# A nanobody against a strand-rich face of an archaeal protein

The surface this nanobody covers is made mostly of β-strands, with charged and hydrophobic side chains lying close together. It belongs to a cytoplasmic protein from Candidatus Methanoperedenaceae, and the sequence may be just one domain of that protein.

Target sequence: MPVLKDIKQTIPELKPLLENDKVRLLDFKLQPGKKTAQHSHPDTAVYALNDQKLRFILPDDETKVVELKLGQAIWINAETHVVENIGKTEARGVVIELKK

Starting nanobody: QVQLQESGGGLVQPGGSLRLSCSASGSTLTPNLMGWYRQALGKQRELVANIKIDGTIDYIDSVKGRFTISRDNAKNMVYLQMNSLKPEDTAVYFCNAYIPIPGQPNISKEYWGQGTQVTVSS

Residues are numbered sequentially along each chain, not by an antibody scheme. All structures and binding effects here are computed, not measured. Each design is made from the baseline, the best nanobody so far, and compared with it. Swaps are always in the binder.

## CDR3 along the target's strand

The first design is Tyr98Arg/Ile107Gln/Ser108Arg, all in the binder's third complementarity-determining loop, CDR3. Tyr98 rests on the target's Val65, Ile107 lies against its Lys64 and Val66, and Ser108 hydrogen-bonds to Val65 backbone to backbone. The predicted effect is a large drop in binding, and no reliable pose emerges. Trading hydrophobic contacts for polar and positive groups may be costly beside a lysine, but no single swap can be blamed.

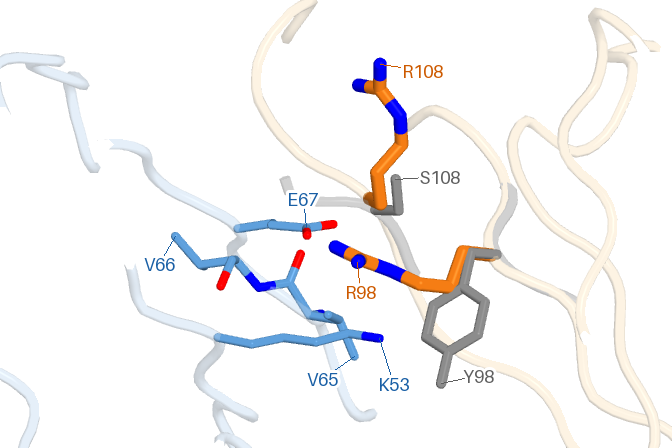
Tyr98Arg and Ser108Arg, laid onto the earlier pose near Lys53, Val65, Val66 and Glu67, with old side chains gray, new ones orange and target residues blue. Dashes in these pictures mark polar contacts in a single prediction; a bond that most other predictions lack is treated as absent in the text.

Ile107Ala alone shortens the side chain that meets the target's Lys64 and Val66. Carrying it, the binder is predicted to interact more weakly than the baseline. Its placement is uncertain, but a methyl group probably cannot cover the valine and the lysine's hydrocarbon stem as isoleucine does.

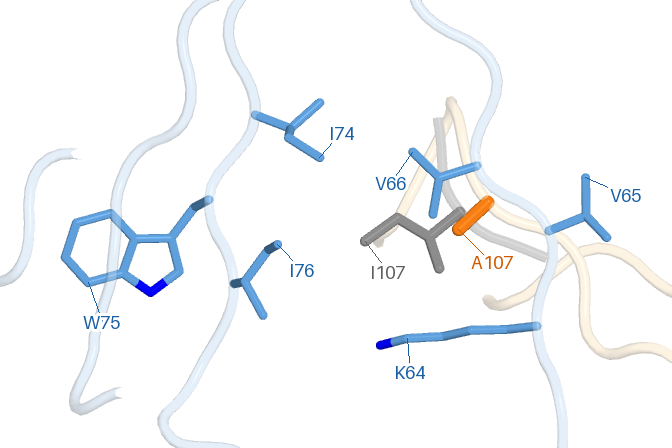
Ile107Ala, with the target's Lys64, Val66 and Ile74.

Gln104Arg changes a CDR3 residue that has no lasting contact with the target. Predicted binding is greatly diminished. No dependable pose results, and the original contacts offer no explanation.

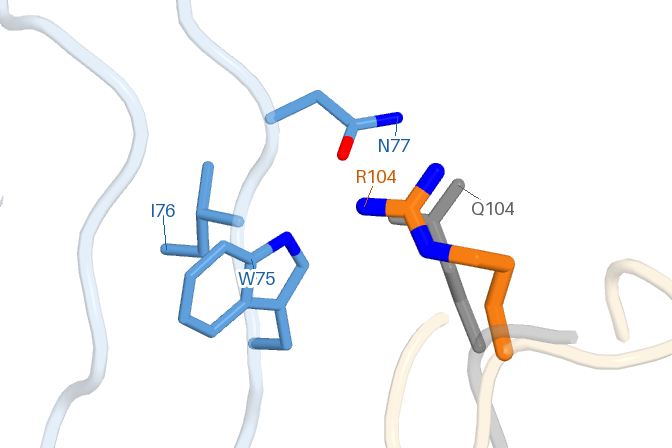
Gln104Arg, with the target's Trp75, Ile76 and Asn77.

Asn106Ser alters a well-connected residue. Asn106 hydrogen-bonds to the backbone of the target's Glu67 and to Gln72, and leans on Leu68 and Ile74. The swap is expected to reduce binding, and it leaves the pose unresolved. Serine is also polar, but it may be too short to reach the partners of asparagine's amide.

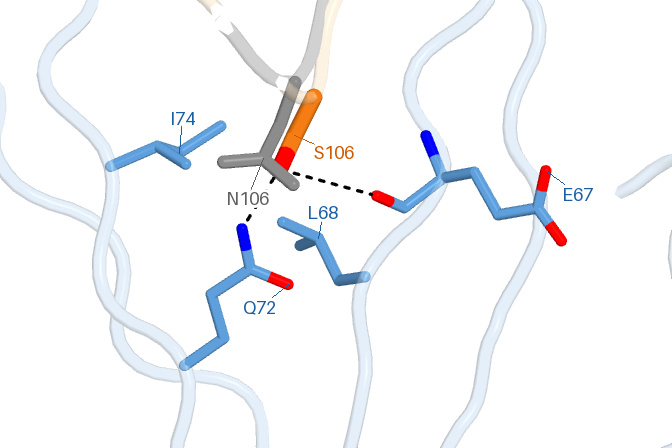
Asn106Ser, with the target's Glu67, Leu68, Gln72 and Ile74.

Tyr98Trp/Ile101Leu/Asn106Lys revisits the contact with the target's Val65 and the hydrogen bonds around Glu67, and also changes Ile101, which touches Lys64. With these swaps, the modelled interaction is far weaker than the baseline's, and the binder has no clear placement. Losing the Asn106 amide could contribute, as with serine, though the three effects cannot be separated.

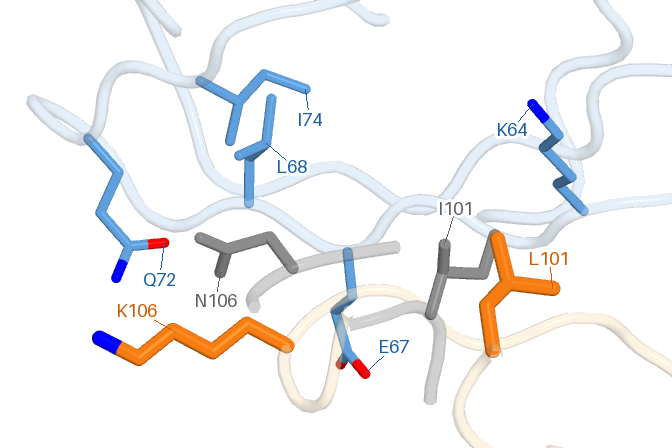
Asn106Lys and Ile101Leu, laid onto the earlier pose near the target's Lys64, Glu67, Leu68 and Gln72.

## The backbone pairing at Val65 and its neighbors

Ser108Tyr puts a large ring on the residue whose backbone pairs with the target's Val65. Predicted binding is preserved, and the starting nanobody remains the baseline. The backbone hydrogen bond survives, while the binder's Asn106 slips off Leu68. The ring finds no steady partner on the target, which may be why it adds little.

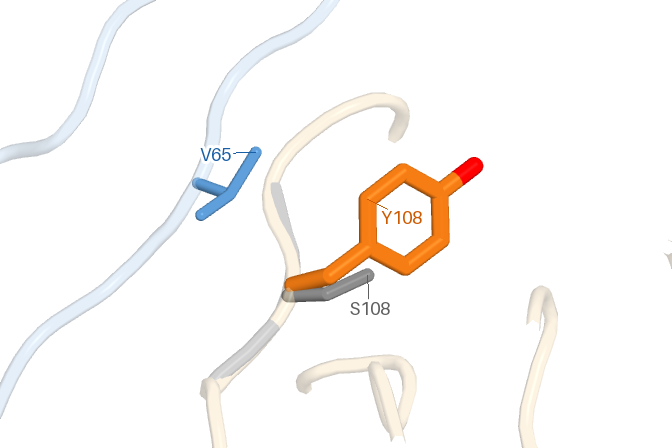
Ser108Tyr, with the target's Val65.

Leu33Val/Gln104Arg/Ser108Tyr combines two earlier swaps with one in CDR1. Neither Leu33 nor Gln104 touches the target consistently, and Ser108 supplies the backbone bond to Val65. The combination is predicted to improve binding, and it becomes the baseline.

Arg104 now hydrogen-bonds to the backbone of the target's Trp75, Tyr108 keeps the Val65 pairing, and Val33 makes no regular contact. Elsewhere, the binder's Tyr98 gains a contact with Lys53, while Asn106 lets go of Gln72 and Ile74. Alone, Gln104Arg was strongly unfavorable and Ser108Tyr neutral, and Leu33Val is untested. The gain therefore belongs to the set, and the effect of Arg104 appears to depend on its context.

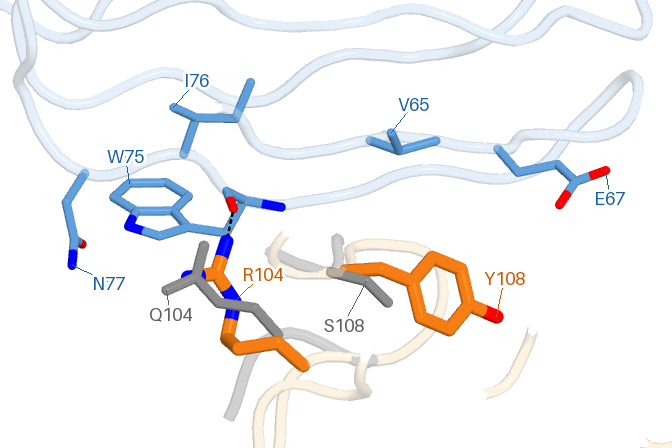
Ser108Tyr and Gln104Arg, with the target's Val65, Glu67, Trp75 and Ile76.

Ile107Tyr enlarges the side chain lying on the target's Lys64 and Val66. Carrying it, the binder forms a weaker predicted interaction than the baseline. The tyrosine keeps both contacts and also reaches Phe56 and Ile74. However, the binder's Tyr98 leaves Lys53, and Asn106 loses Leu68 and one of its bonds to the Glu67 backbone. The ring probably makes room for itself by displacing the loop, so touching more of the target need not help.

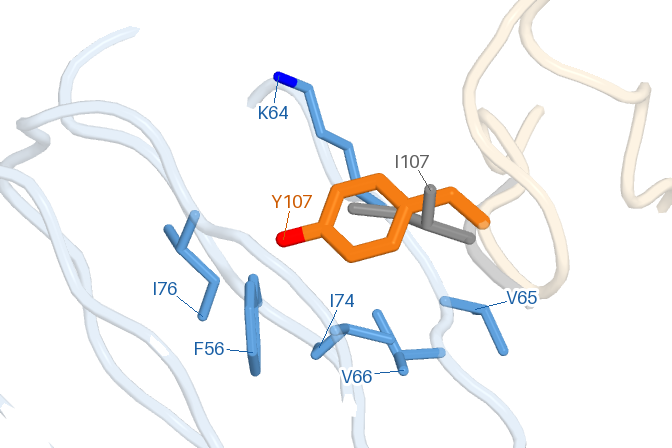
Ile107Tyr, with the target's Phe56, Lys64, Val66 and Ile74.

Lys109Asn replaces a residue that, in the starting complex, lies against the target's Glu62 and forms a salt bridge with it. Computed binding is enhanced, and this design becomes the baseline. Asn109 only grazes Thr63 and Lys64, so the new contacts hardly explain the gain. An exposed salt bridge is often worth little, and removing a positive charge near the target's Lys64 may more than repay its loss.

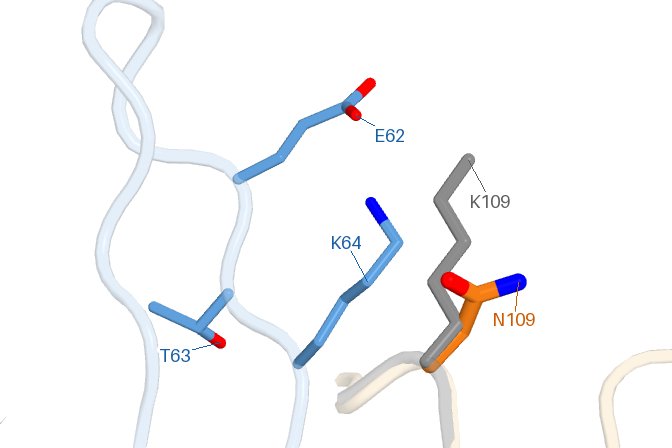
Lys109Asn, with the target's Glu62, Thr63 and Lys64.

## CDR3 beside Lys53, Arg55 and Val65

Ile99Val trims a CDR3 residue with no persistent target contact. What this does to predicted binding is essentially nothing, so the baseline keeps isoleucine. Valine also stays clear of the target, and its similar β-branched shape probably leaves the loop undisturbed.

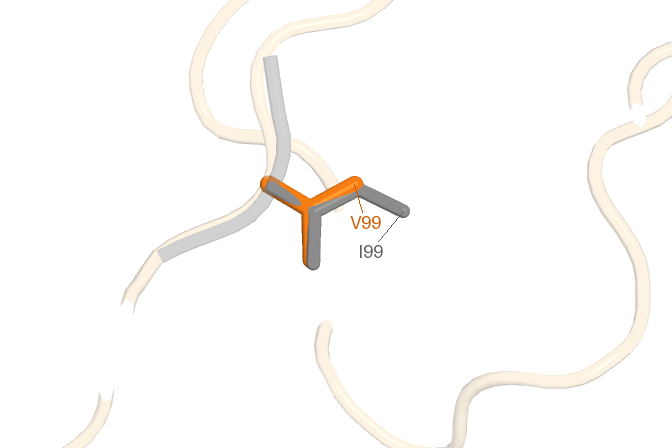
Ile99Val, with no target residue near enough to be drawn.

Glu110Thr changes a residue that forms a salt bridge with the target's Arg55, hydrogen-bonds to Thr63 through both backbone and side chain, and touches Val65. With threonine, the interaction is expected to be much weaker than the baseline's, and no trustworthy pose is found. A short, neutral side chain cannot form that salt bridge, which may anchor this end of the loop.

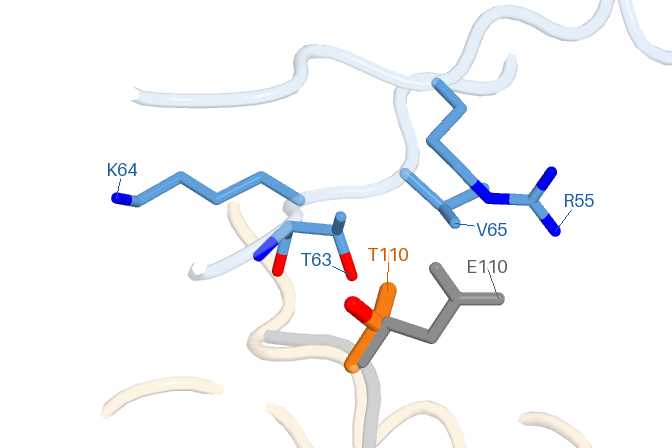
Glu110Thr, laid onto the earlier pose near the target's Arg55, Thr63 and Val65.

Tyr108Lys returns to the residue that pairs with the backbone of the target's Val65. Modelled binding falls sharply, and the pose becomes uncertain. Lysine could make the same backbone bond, so that contact does not explain the result. Since neutral serine and tyrosine are both tolerated, the positive charge is a plausible cause.

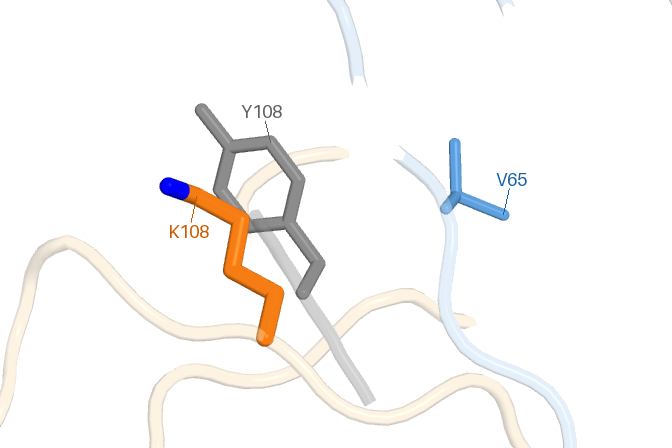
Tyr108Lys, laid onto the earlier pose near the target's Val65.

Tyr98Glu puts an acid in place of the ring that rests on the target's Lys53 and Val65. The predicted effect is a large improvement in binding, and this design becomes the baseline. Glu98 forms a salt bridge with Lys53 and still touches Val65, although it sits close to the like charge of the target's Glu67.

Other binder residues gain contacts too: framework Tyr37 hydrogen-bonds to Arg55, Asp58 in CDR2 forms a salt bridge with Lys88, and Asn106 recovers its bond to Gln72. The new charge pairing, perhaps helped by the removal of a bulky ring, seems to seat the whole nanobody better.

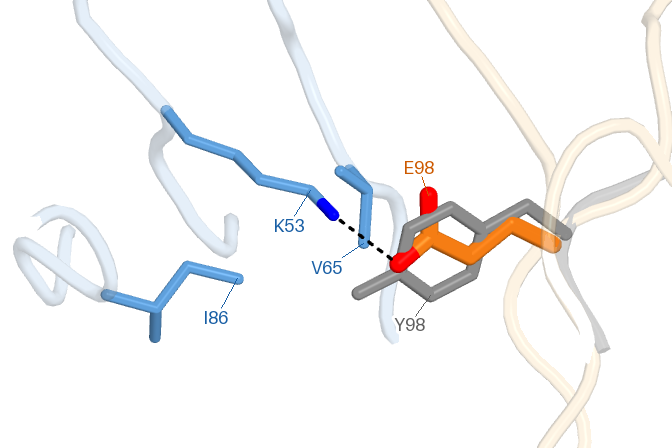
Tyr98Glu, with the target's Lys53, Val65 and Ile86.

Glu110Leu offers a hydrophobic side chain in place of the acid that engages the target's Arg55, Thr63 and Val65. Carrying it, the binder is predicted to interact far more weakly than the baseline, with no settled pose. Leucine is nearer to glutamate in size than threonine is, yet both fare badly, which points to the missing carboxylate as the likely cause.

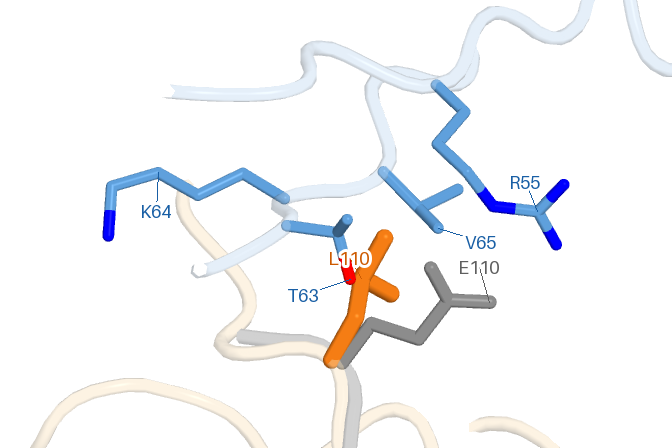
Glu110Leu, laid onto the earlier pose near the target's Arg55, Thr63 and Val65.

## The patch at Lys64 and Val66

Ile107Gly removes the side chain that covers the target's Lys64 and Val66. Predicted binding is greatly diminished. Glycine merely brushes Val65, the binder's Arg104 loses its bond to Trp75, and Glu98 no longer sits near Glu67. The patch is left uncovered, and glycine's flexibility probably loosens the loop as well.

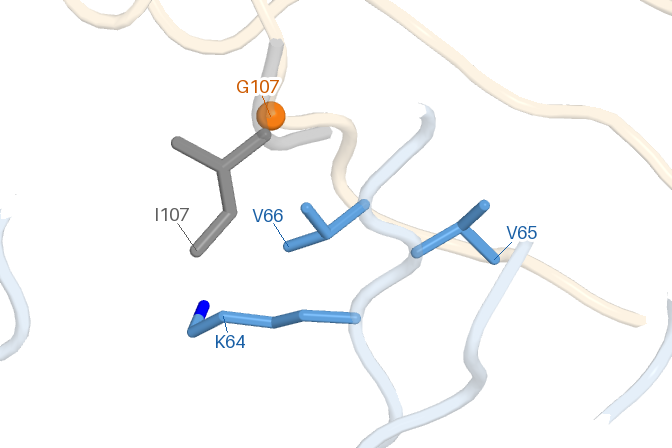
Ile107Gly, with the target's Lys64, Val65 and Val66.

Ile107Leu presents the same patch with an isomer that branches one carbon farther out. It makes essentially no difference to predicted binding, and the baseline keeps isoleucine. Leucine holds on to the target's Lys64 and touches Ile74 in place of Val66. Alongside alanine, glycine and tyrosine, this suggests that hydrophobic bulk of about this size matters more than exact branching.

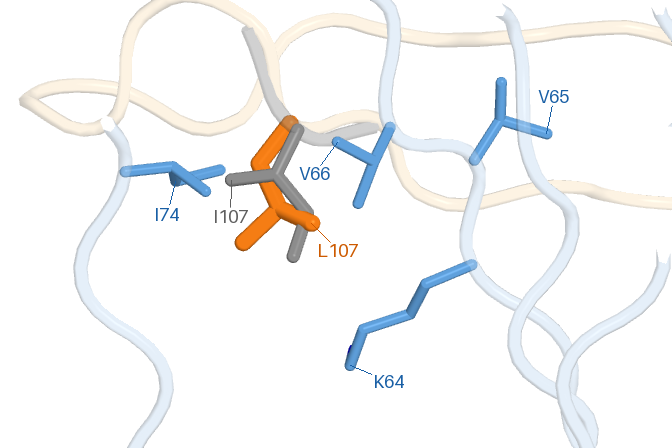
Ile107Leu, with the target's Lys64, Val66 and Ile74.

## What this surface wants

The best design overall carries Leu33Val/Tyr98Glu/Gln104Arg/Ser108Tyr/Lys109Asn and is predicted to bind far better than the starting nanobody.

Final nanobody: QVQLQESGGGLVQPGGSLRLSCSASGSTLTPNVMGWYRQALGKQRELVANIKIDGTIDYIDSVKGRFTISRDNAKNMVYLQMNSLKPEDTAVYFCNAEIPIPGRPNIYNEYWGQGTQVTVSS

Its interface is modelled with confidence. In it, the binder's Asn109 hydrogen-bonds to the target's Lys64, Lys52 in CDR2 forms a salt bridge with Glu67, and framework Trp112 rests against Arg55.

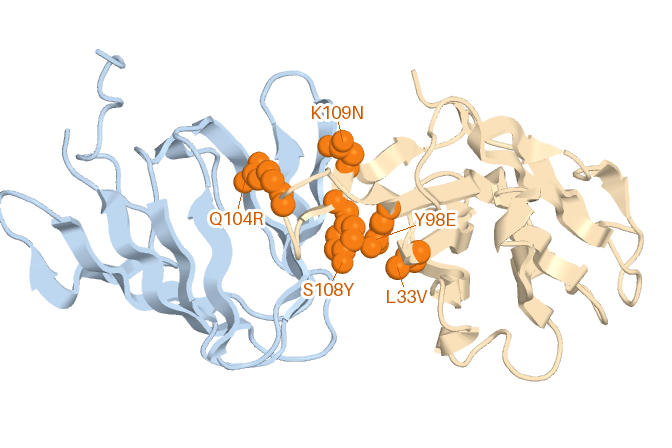
The final complex, with the target pale blue, the binder pale orange and the side chains that differ from the start as orange spheres.

The predictions favor a CDR3 that runs along the target's strand like an extra β-strand, with the backbones of binder residues 106, 108 and 110 bonded to Glu67, Val65 and Thr63. They favor glutamates at binder positions 98 and 110, facing the target's Lys53 and Arg55. Position 107 does best with a medium-sized aliphatic side chain, isoleucine or leucine, and position 106 with its asparagine. Serine or tyrosine serves at 108, and asparagine is preferred to lysine at 109. Arginine at 104 is supported only in company with Val33 and Tyr108.

The same predictions argue against losing the acid at 110, shortening Asn106, placing a tiny side chain or a tyrosine at 107, and putting lysine at 108 or 109.